The target is the UPF0248 protein KEJ44_08305 from a Candidatus Bathyarchaeota archaeon. Its binding site includes a loop carrying K49, G50 and W51, the N-terminal residues G3 and H4, and P63 with the helical residues H65 and R66. I28, R30 and R82 complete the surface.

Target sequence: MKGHPLRALMNRLKWTEEDLSRFTIRYIHRGAPGDTREVDLSMVAKIGKGWFEIRGEEGSPIPFHRVLEVADSSTGMILWRRGGRQRIP

The binder is a nanobody, numbered sequentially along its chain. Its CDR2 loop meets the target's W51 loop, while CDR3 lies against the target's H65 and R66.

Starting design: QVQLQESGGGLVQAGGSLRLSCVASGRTISTDFVVWFRQAPGKERKFVAAINEYETQYAESVKGRFTISRDNAKNTVHLQMNSLKPEDTAVYYCHSEDPDTLASYWGKGTQVTVSS

The predicted pose of the binder on its target:
């Protein structure tokens, strides 16, 4: 079974970590300041193969391709970053 | 110039079926995040169904009745709508988003009217 790489990362964190609020997800969100929005992993209700959903905003899927960065806010470590790469869809 | 064109709307009796199409020109949408939205007069635009290269998703109100699918040979995304109800009456829009560039495009919409 194949899914976006972020699925595995986000599920691993949800399974293994006690404080999900440590892990921030920054993604493209048009209309917000800077056209981005940041949530933490505790706010994620559902993790699908190609998108996730925010608690309280179910039915509004956010595709993984909009994610710019996943970070551990307690250490400043970047766990995943959208490449500015030439890699084509 | 990228364009999306919806078609397949119309007037149908409750319990009937319609098949909407969203045909793209100017770029290939085979791996795009494509979403059908609908908007009734005076109401906010609402999510109906989505497809990307990994999976499909449906609003709870349409699960089991609507099916989103992709025909890459025709650069088209379809929405098969069965067991239509009057509350499905709306203008239906397709929206496509390029997963690499994040550029997005809207169609102009197609009217669906379900009479009781």
């Amino acid at each position: 079974m194949k899914g976006h790489p972020l699925r595995a990362l986000m599920n691993r964190l949800k399974w293994t970590e006690e404080d999900l609020s440590r892990f921030t997800i920054r993604y493209i969100h048009r209309g917000a300041p800077g056209d981005t929005r940041e949530v933490d992993l505790s706010m994620v209700a559902k993790i699908g193969k190609g998108w996730f959903e925010i608690r309280g905003e179910e039915g509004s899927p956010i595709p993984f391709h909009r994610v710019l960065e996943v970070a551990d806010s307690s250490t400043g470590m970047i766990l995943w970053r959208r490449g500015g790469r030439q890699r084509i869809p | 110039q990228v364009q999306l064109q919806e078609s397949g709307g119309g007037l149908v009796q409750a319990g009937g079926s319609l098949r909407l199409s969203c045909v793209a020109s100017g770029r290939t949408i085979s791996t795009d995040f494509v979403v059908w939205f609908r908007q009734a007069p005076g109401k906010e635009r609402k999510f109906v169904a989505a497809i990307n290269e990994y999976e499909t998703q449906y609003a709870e109100s349409v699960k089991g009745r609507f099916t989103i699918s992709r025909d890459n040979a025709k650069n088209t995304v379809h929405l098969q709508m069965n067991s239509l109800k009057p509350e499905d009456t709306a203008v239906y829009y397709c929206h496509s988003e390029d997963p690499d560039t994040l550029a997005s495009y809207w169609g102009k919409g197609t009217q669906v009217t379900v009479s009781s």

All structures and binding effects here are computed and would need to be confirmed by experiment.

## Variant 1: F33->L

The binder with F33->L is predicted to bind far more weakly than the starting design. In CDR1, F33 packs against the target's W51, P63 and H65, whereas the leucine variant has no reliable pose. A flat aromatic ring probably fits among these rings better than a smaller, branched side chain.

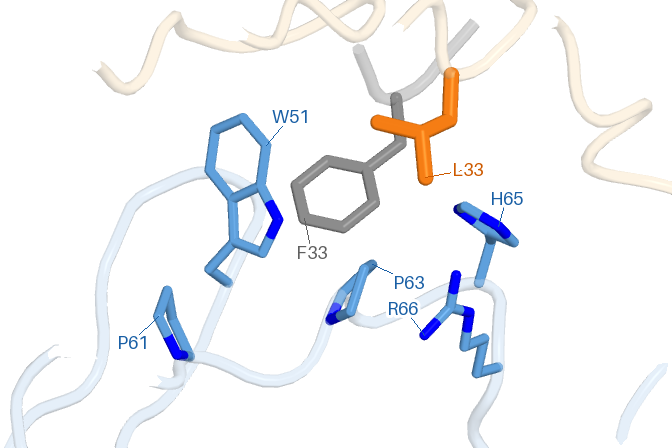
F33->L beside target W51, P63 and H65, with the old side chain gray, the new one orange and target residues blue. Dashes in these pictures mark polar contacts in a single prediction; a bond that most other predictions lack is treated as absent in the text.

## Variant 2: E55->M and P99->N

Together, E55->M and P99->N seem to hurt predicted binding severely. E55 in CDR2 hydrogen-bonds to the backbone of target K49 and G50, which methionine's side chain is poorly equipped to do. P99 in CDR3 rests on target H65, and its backbone bonds to target R82. No dependable pose emerges, and either mutation could be responsible.

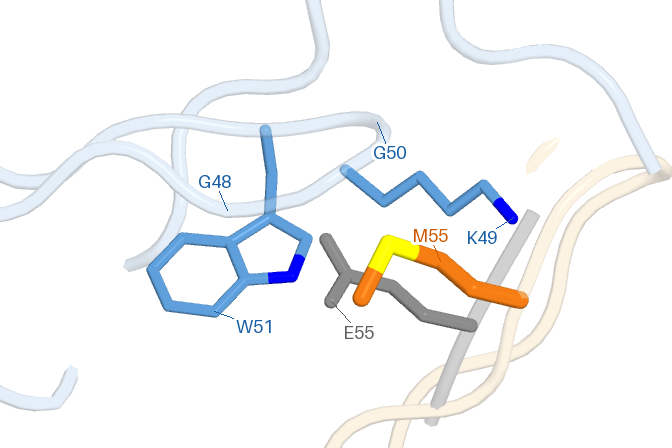
E55->M beside target G48, K49, G50 and W51.

## Variant 3: L102->A

For the L102->A variant, the interface is predicted to hold about as well as before. This CDR3 position loses its packing on target I28, H65 and R66 but keeps its backbone hydrogen bond to R30, suggesting that leucine's bulk adds little. The starting sequence remains the working design.

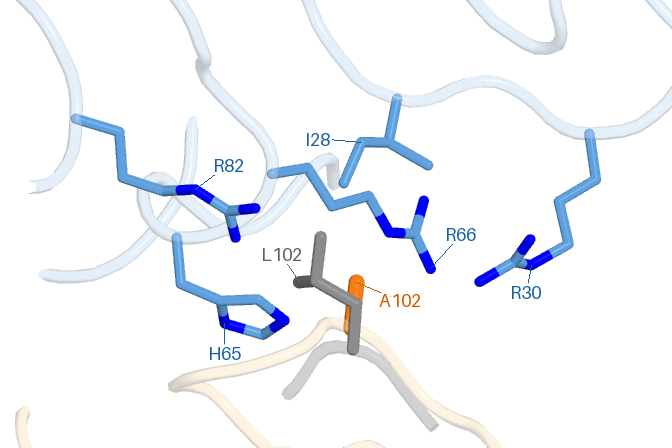
L102->A beside target I28, R30, H65 and R66.

## Variant 4: F33->Y and P99->R

F33->Y with P99->R gives poorer predicted binding and no trustworthy pose. Tyrosine adds a hydroxyl to the ring that lies against target W51, P63 and H65. Arginine replaces a rigid proline with a positive charge near target R82. Either change could be unfavorable.

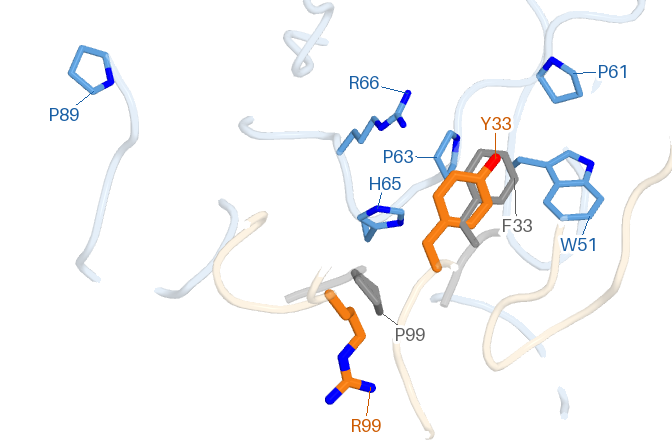
F33->Y and P99->R with target W51, P63, H65 and R66.

## Variant 5: Y54->Q and P99->N

With Y54->Q and P99->N, the binder ends up binding much worse in the model, which cannot place it reliably. Y54 in CDR2 covers target G3, H4, K49 and G50, and glutamine offers no comparable flat surface. Losing proline may also loosen CDR3, so the effects cannot be separated.

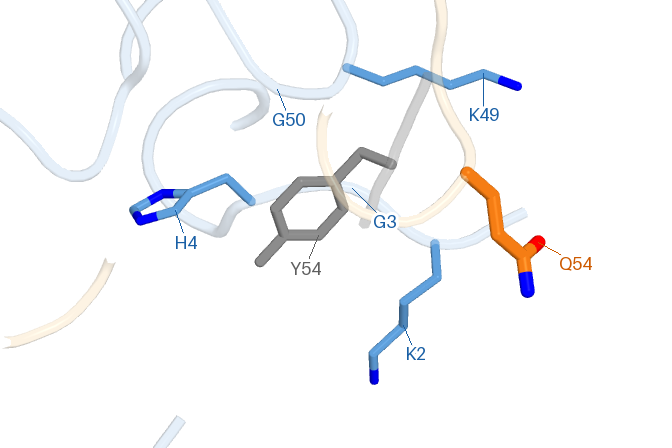
Y54->Q, laid onto the earlier design's pose, beside target G3, H4, K49 and G50.

## Variant 6: F33->Y and L102->I

The variant with F33->Y and L102->I is predicted to perform far worse than the working design, and its pose is uncertain. Since position 102 tolerates alanine, suspicion falls on a hydroxyl crowding target W51, P63 and H65. Isoleucine's branching near the backbone could also disturb CDR3, however.

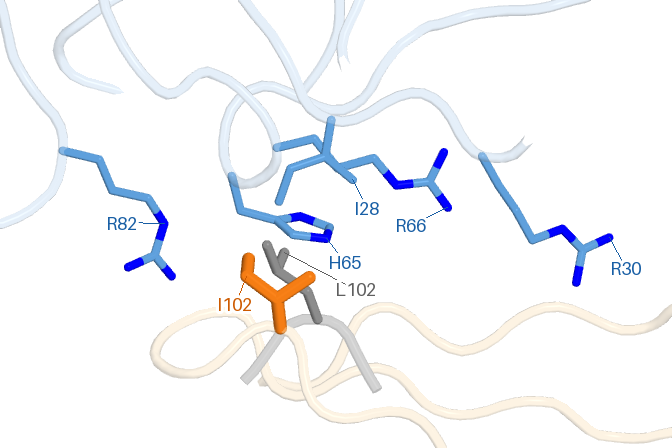
L102->I beside target I28, R30, H65 and R66.

## Variant 7: Q57->G and A103->Q

The binder with Q57->G and A103->Q is predicted to bind far more strongly, and it becomes the working design. Q57 in CDR2 packs on target W51 and hydrogen-bonds to target E53, while glycine only grazes W51. Position 103 in CDR3 makes no lasting contact either way.

Meanwhile, the binder's E55 gains a hydrogen bond to the backbone of target W51. Glycine may let CDR2 settle more comfortably, although neither mutation is tested alone.

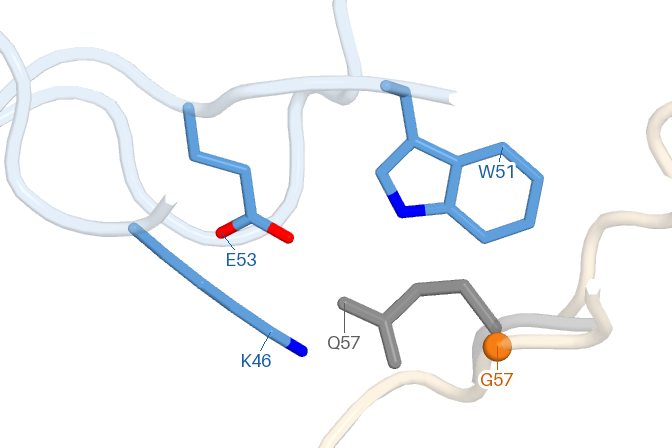
Q57->G beside target K46, W51 and E53.

## Variant 8: N52->D

N52->D seems to help predicted binding and is carried into the working design. Aspartate keeps this CDR2 position packed on target W51, but the hydrogen bond to the target's G50 backbone disappears, as does the one from binder E55 to the W51 backbone. The contacts therefore do not explain the gain. A negative charge may suit the surroundings of target K49.

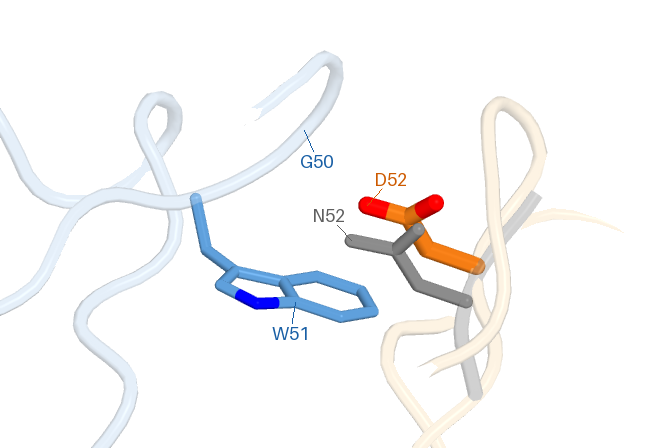
N52->D beside target G50 and W51.

## Variant 9: Y54->M and E55->D

For the variant with Y54->M and E55->D, the modelled interface binds much worse and has no settled pose. Methionine removes the ring lying over target G3 and H4. Aspartate keeps the charge but is one carbon shorter, so it may not reach the backbone of target K49 and G50.

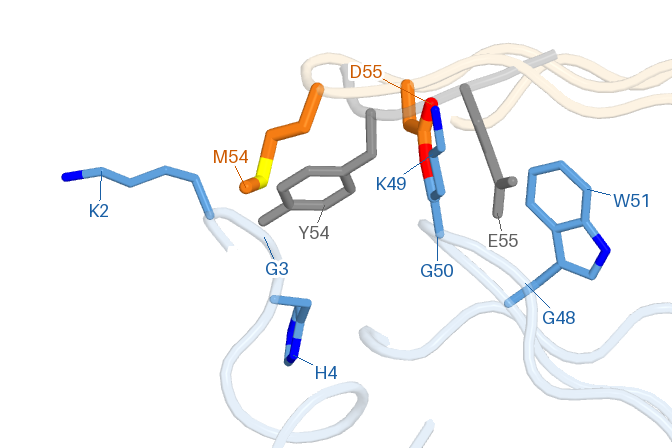
Y54->M and E55->D beside target G3, H4, K49, G50 and W51.

## Variant 10: I51->L and G57->F

I51->L with G57->F gives far poorer predicted binding, without a credible pose. Both original CDR2 residues only brush target W51. Phenylalanine may crowd that tryptophan, or leucine may alter how the loop is supported.

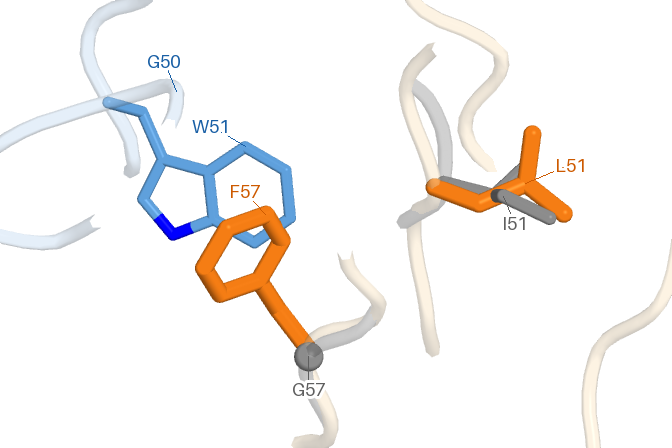
G57->F and I51->L, laid onto the earlier design's pose, beside target G50 and W51.

## Variant 11: G57->Q and S104->D

With G57->Q and S104->D, the binder is expected to bind much worse, and no reliable pose is found. Restoring glutamine beside target W51 may undo the earlier gain. Yet the starting design accommodates Q57, so the new charge at 104, a position with no steady target contact, may also matter.

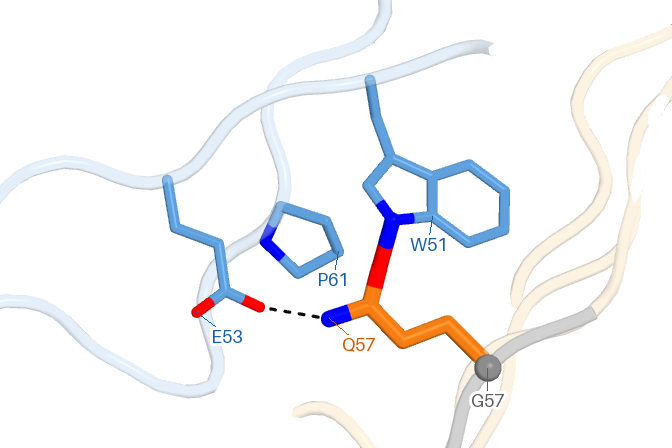
G57->Q beside target W51, E53 and P61.

## Variant 12: G57->P

The G57->P variant is predicted to perform far worse than the working design and cannot be placed with confidence. Glycine makes little contact with target W51, so its value probably lies in its small size or backbone freedom. Proline removes both.

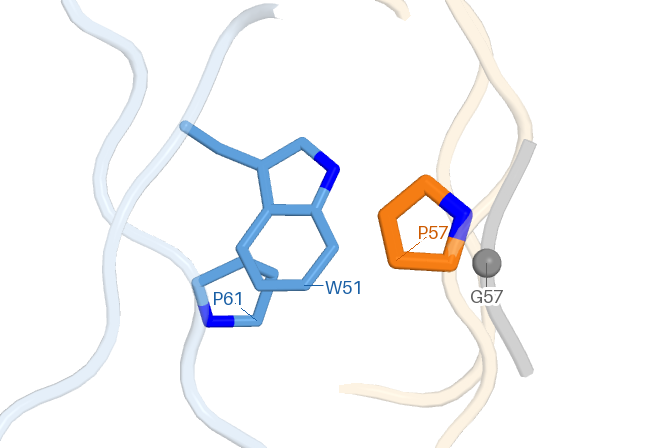
G57->P beside target W51 and P61.

## Variant 13: F33->S and D52->Y

The binder with F33->S and D52->Y is predicted to be far weaker, with no clear pose. Serine removes the ring that now packs on target W51, P61, P63 and H65. Tyrosine puts a bulky, neutral group where a small acid meets W51. Either could disrupt the fit.

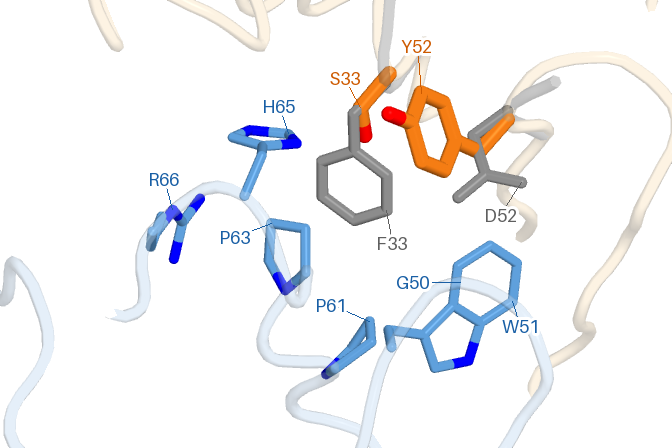
F33->S and D52->Y, laid onto the earlier design's pose, with target G50, W51, P61, P63 and H65.

## Variant 14: T56->V

T56->V seems not to matter for predicted binding, and the working design keeps threonine. These similarly shaped residues both just skim target W51 from CDR2, so the hydroxyl appears dispensable.

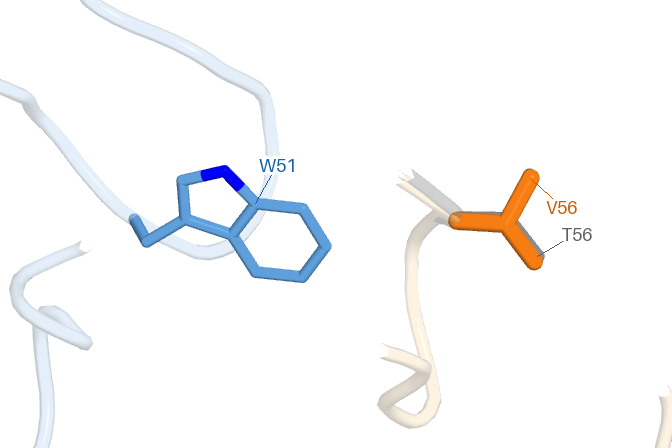
T56->V beside target W51.

## Variant 15: D52->V and T56->V

For the variant with D52->V and T56->V, the interface is predicted to bind much worse. Because T56->V alone is neutral, D52->V is the likely cause. V52 packs on target G50 as well as W51, and binder Y54 gains contact with target M1. The extra packing apparently cannot replace a polar group at 52.

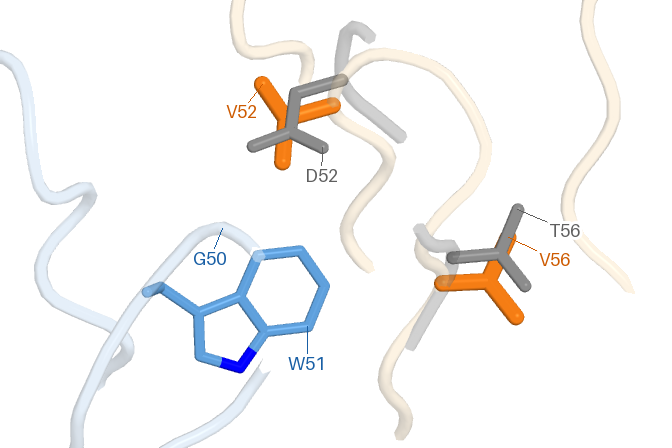
D52->V and T56->V beside target G50 and W51.

## Variant 16: D52->A

D52->A gives far poorer predicted binding and no dependable pose. Alanine removes the carboxylate and offers less surface to target W51. Taken with the asparagine, valine and tyrosine variants, this suggests that the position needs a compact polar side chain.

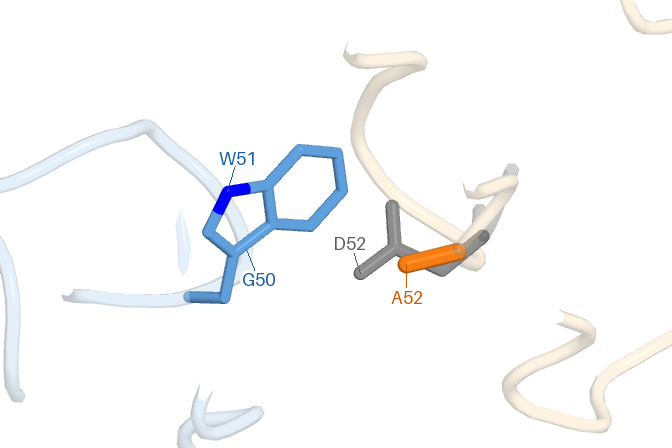
D52->A beside target G50 and W51.

## Variant 17: E55->Y and E97->N

With E55->Y and E97->N, the binder ends up binding much worse in the model, and its pose is unresolved. Tyrosine replaces the acid that bonds to the backbone of target K49 and G50. E97 in CDR3 hydrogen-bonds to target H65 and forms a salt bridge with R66, which neutral asparagine cannot reproduce. Either loss could account for the result.

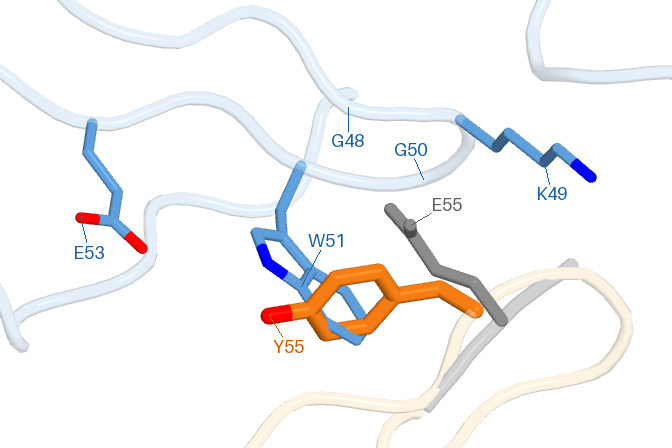
E55->Y, laid onto the earlier design's pose, beside target G48, K49, G50 and W51.

## What this target wants

The best design is variant 8, carrying N52->D, Q57->G and A103->Q. It is predicted to bind far better than the start, with moderate confidence in its modelled interface.

Final design: QVQLQESGGGLVQAGGSLRLSCVASGRTISTDFVVWFRQAPGKERKFVAAIDEYETGYAESVKGRFTISRDNAKNTVHLQMNSLKPEDTAVYYCHSEDPDTLQSYWGKGTQVTVSS

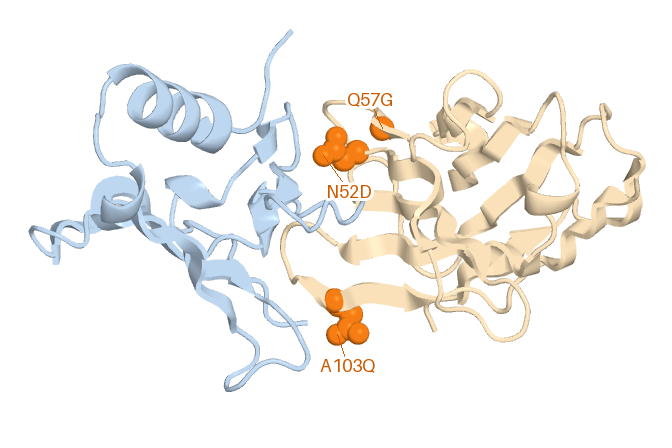
The final complex, with the target pale blue, the binder pale orange and side chains that differ from the start as orange spheres.

The predictions favor a binder built around target W51, with phenylalanine at 33, a small acid at 52 and glycine at 57. They also favor keeping the Y54 ring over target G3 and H4, the long acid E55 at the target's K49 and G50 backbone, E97 paired with target R66, and P99 against target H65. These four are changed only in pairs, so their individual importance is less certain.

Binder position 56 accepts valine and 102 accepts alanine. The predictions argue against leucine at 33, hydrophobic residues at 52 and proline at 57, and more tentatively against tyrosine at 33 and large side chains at 57.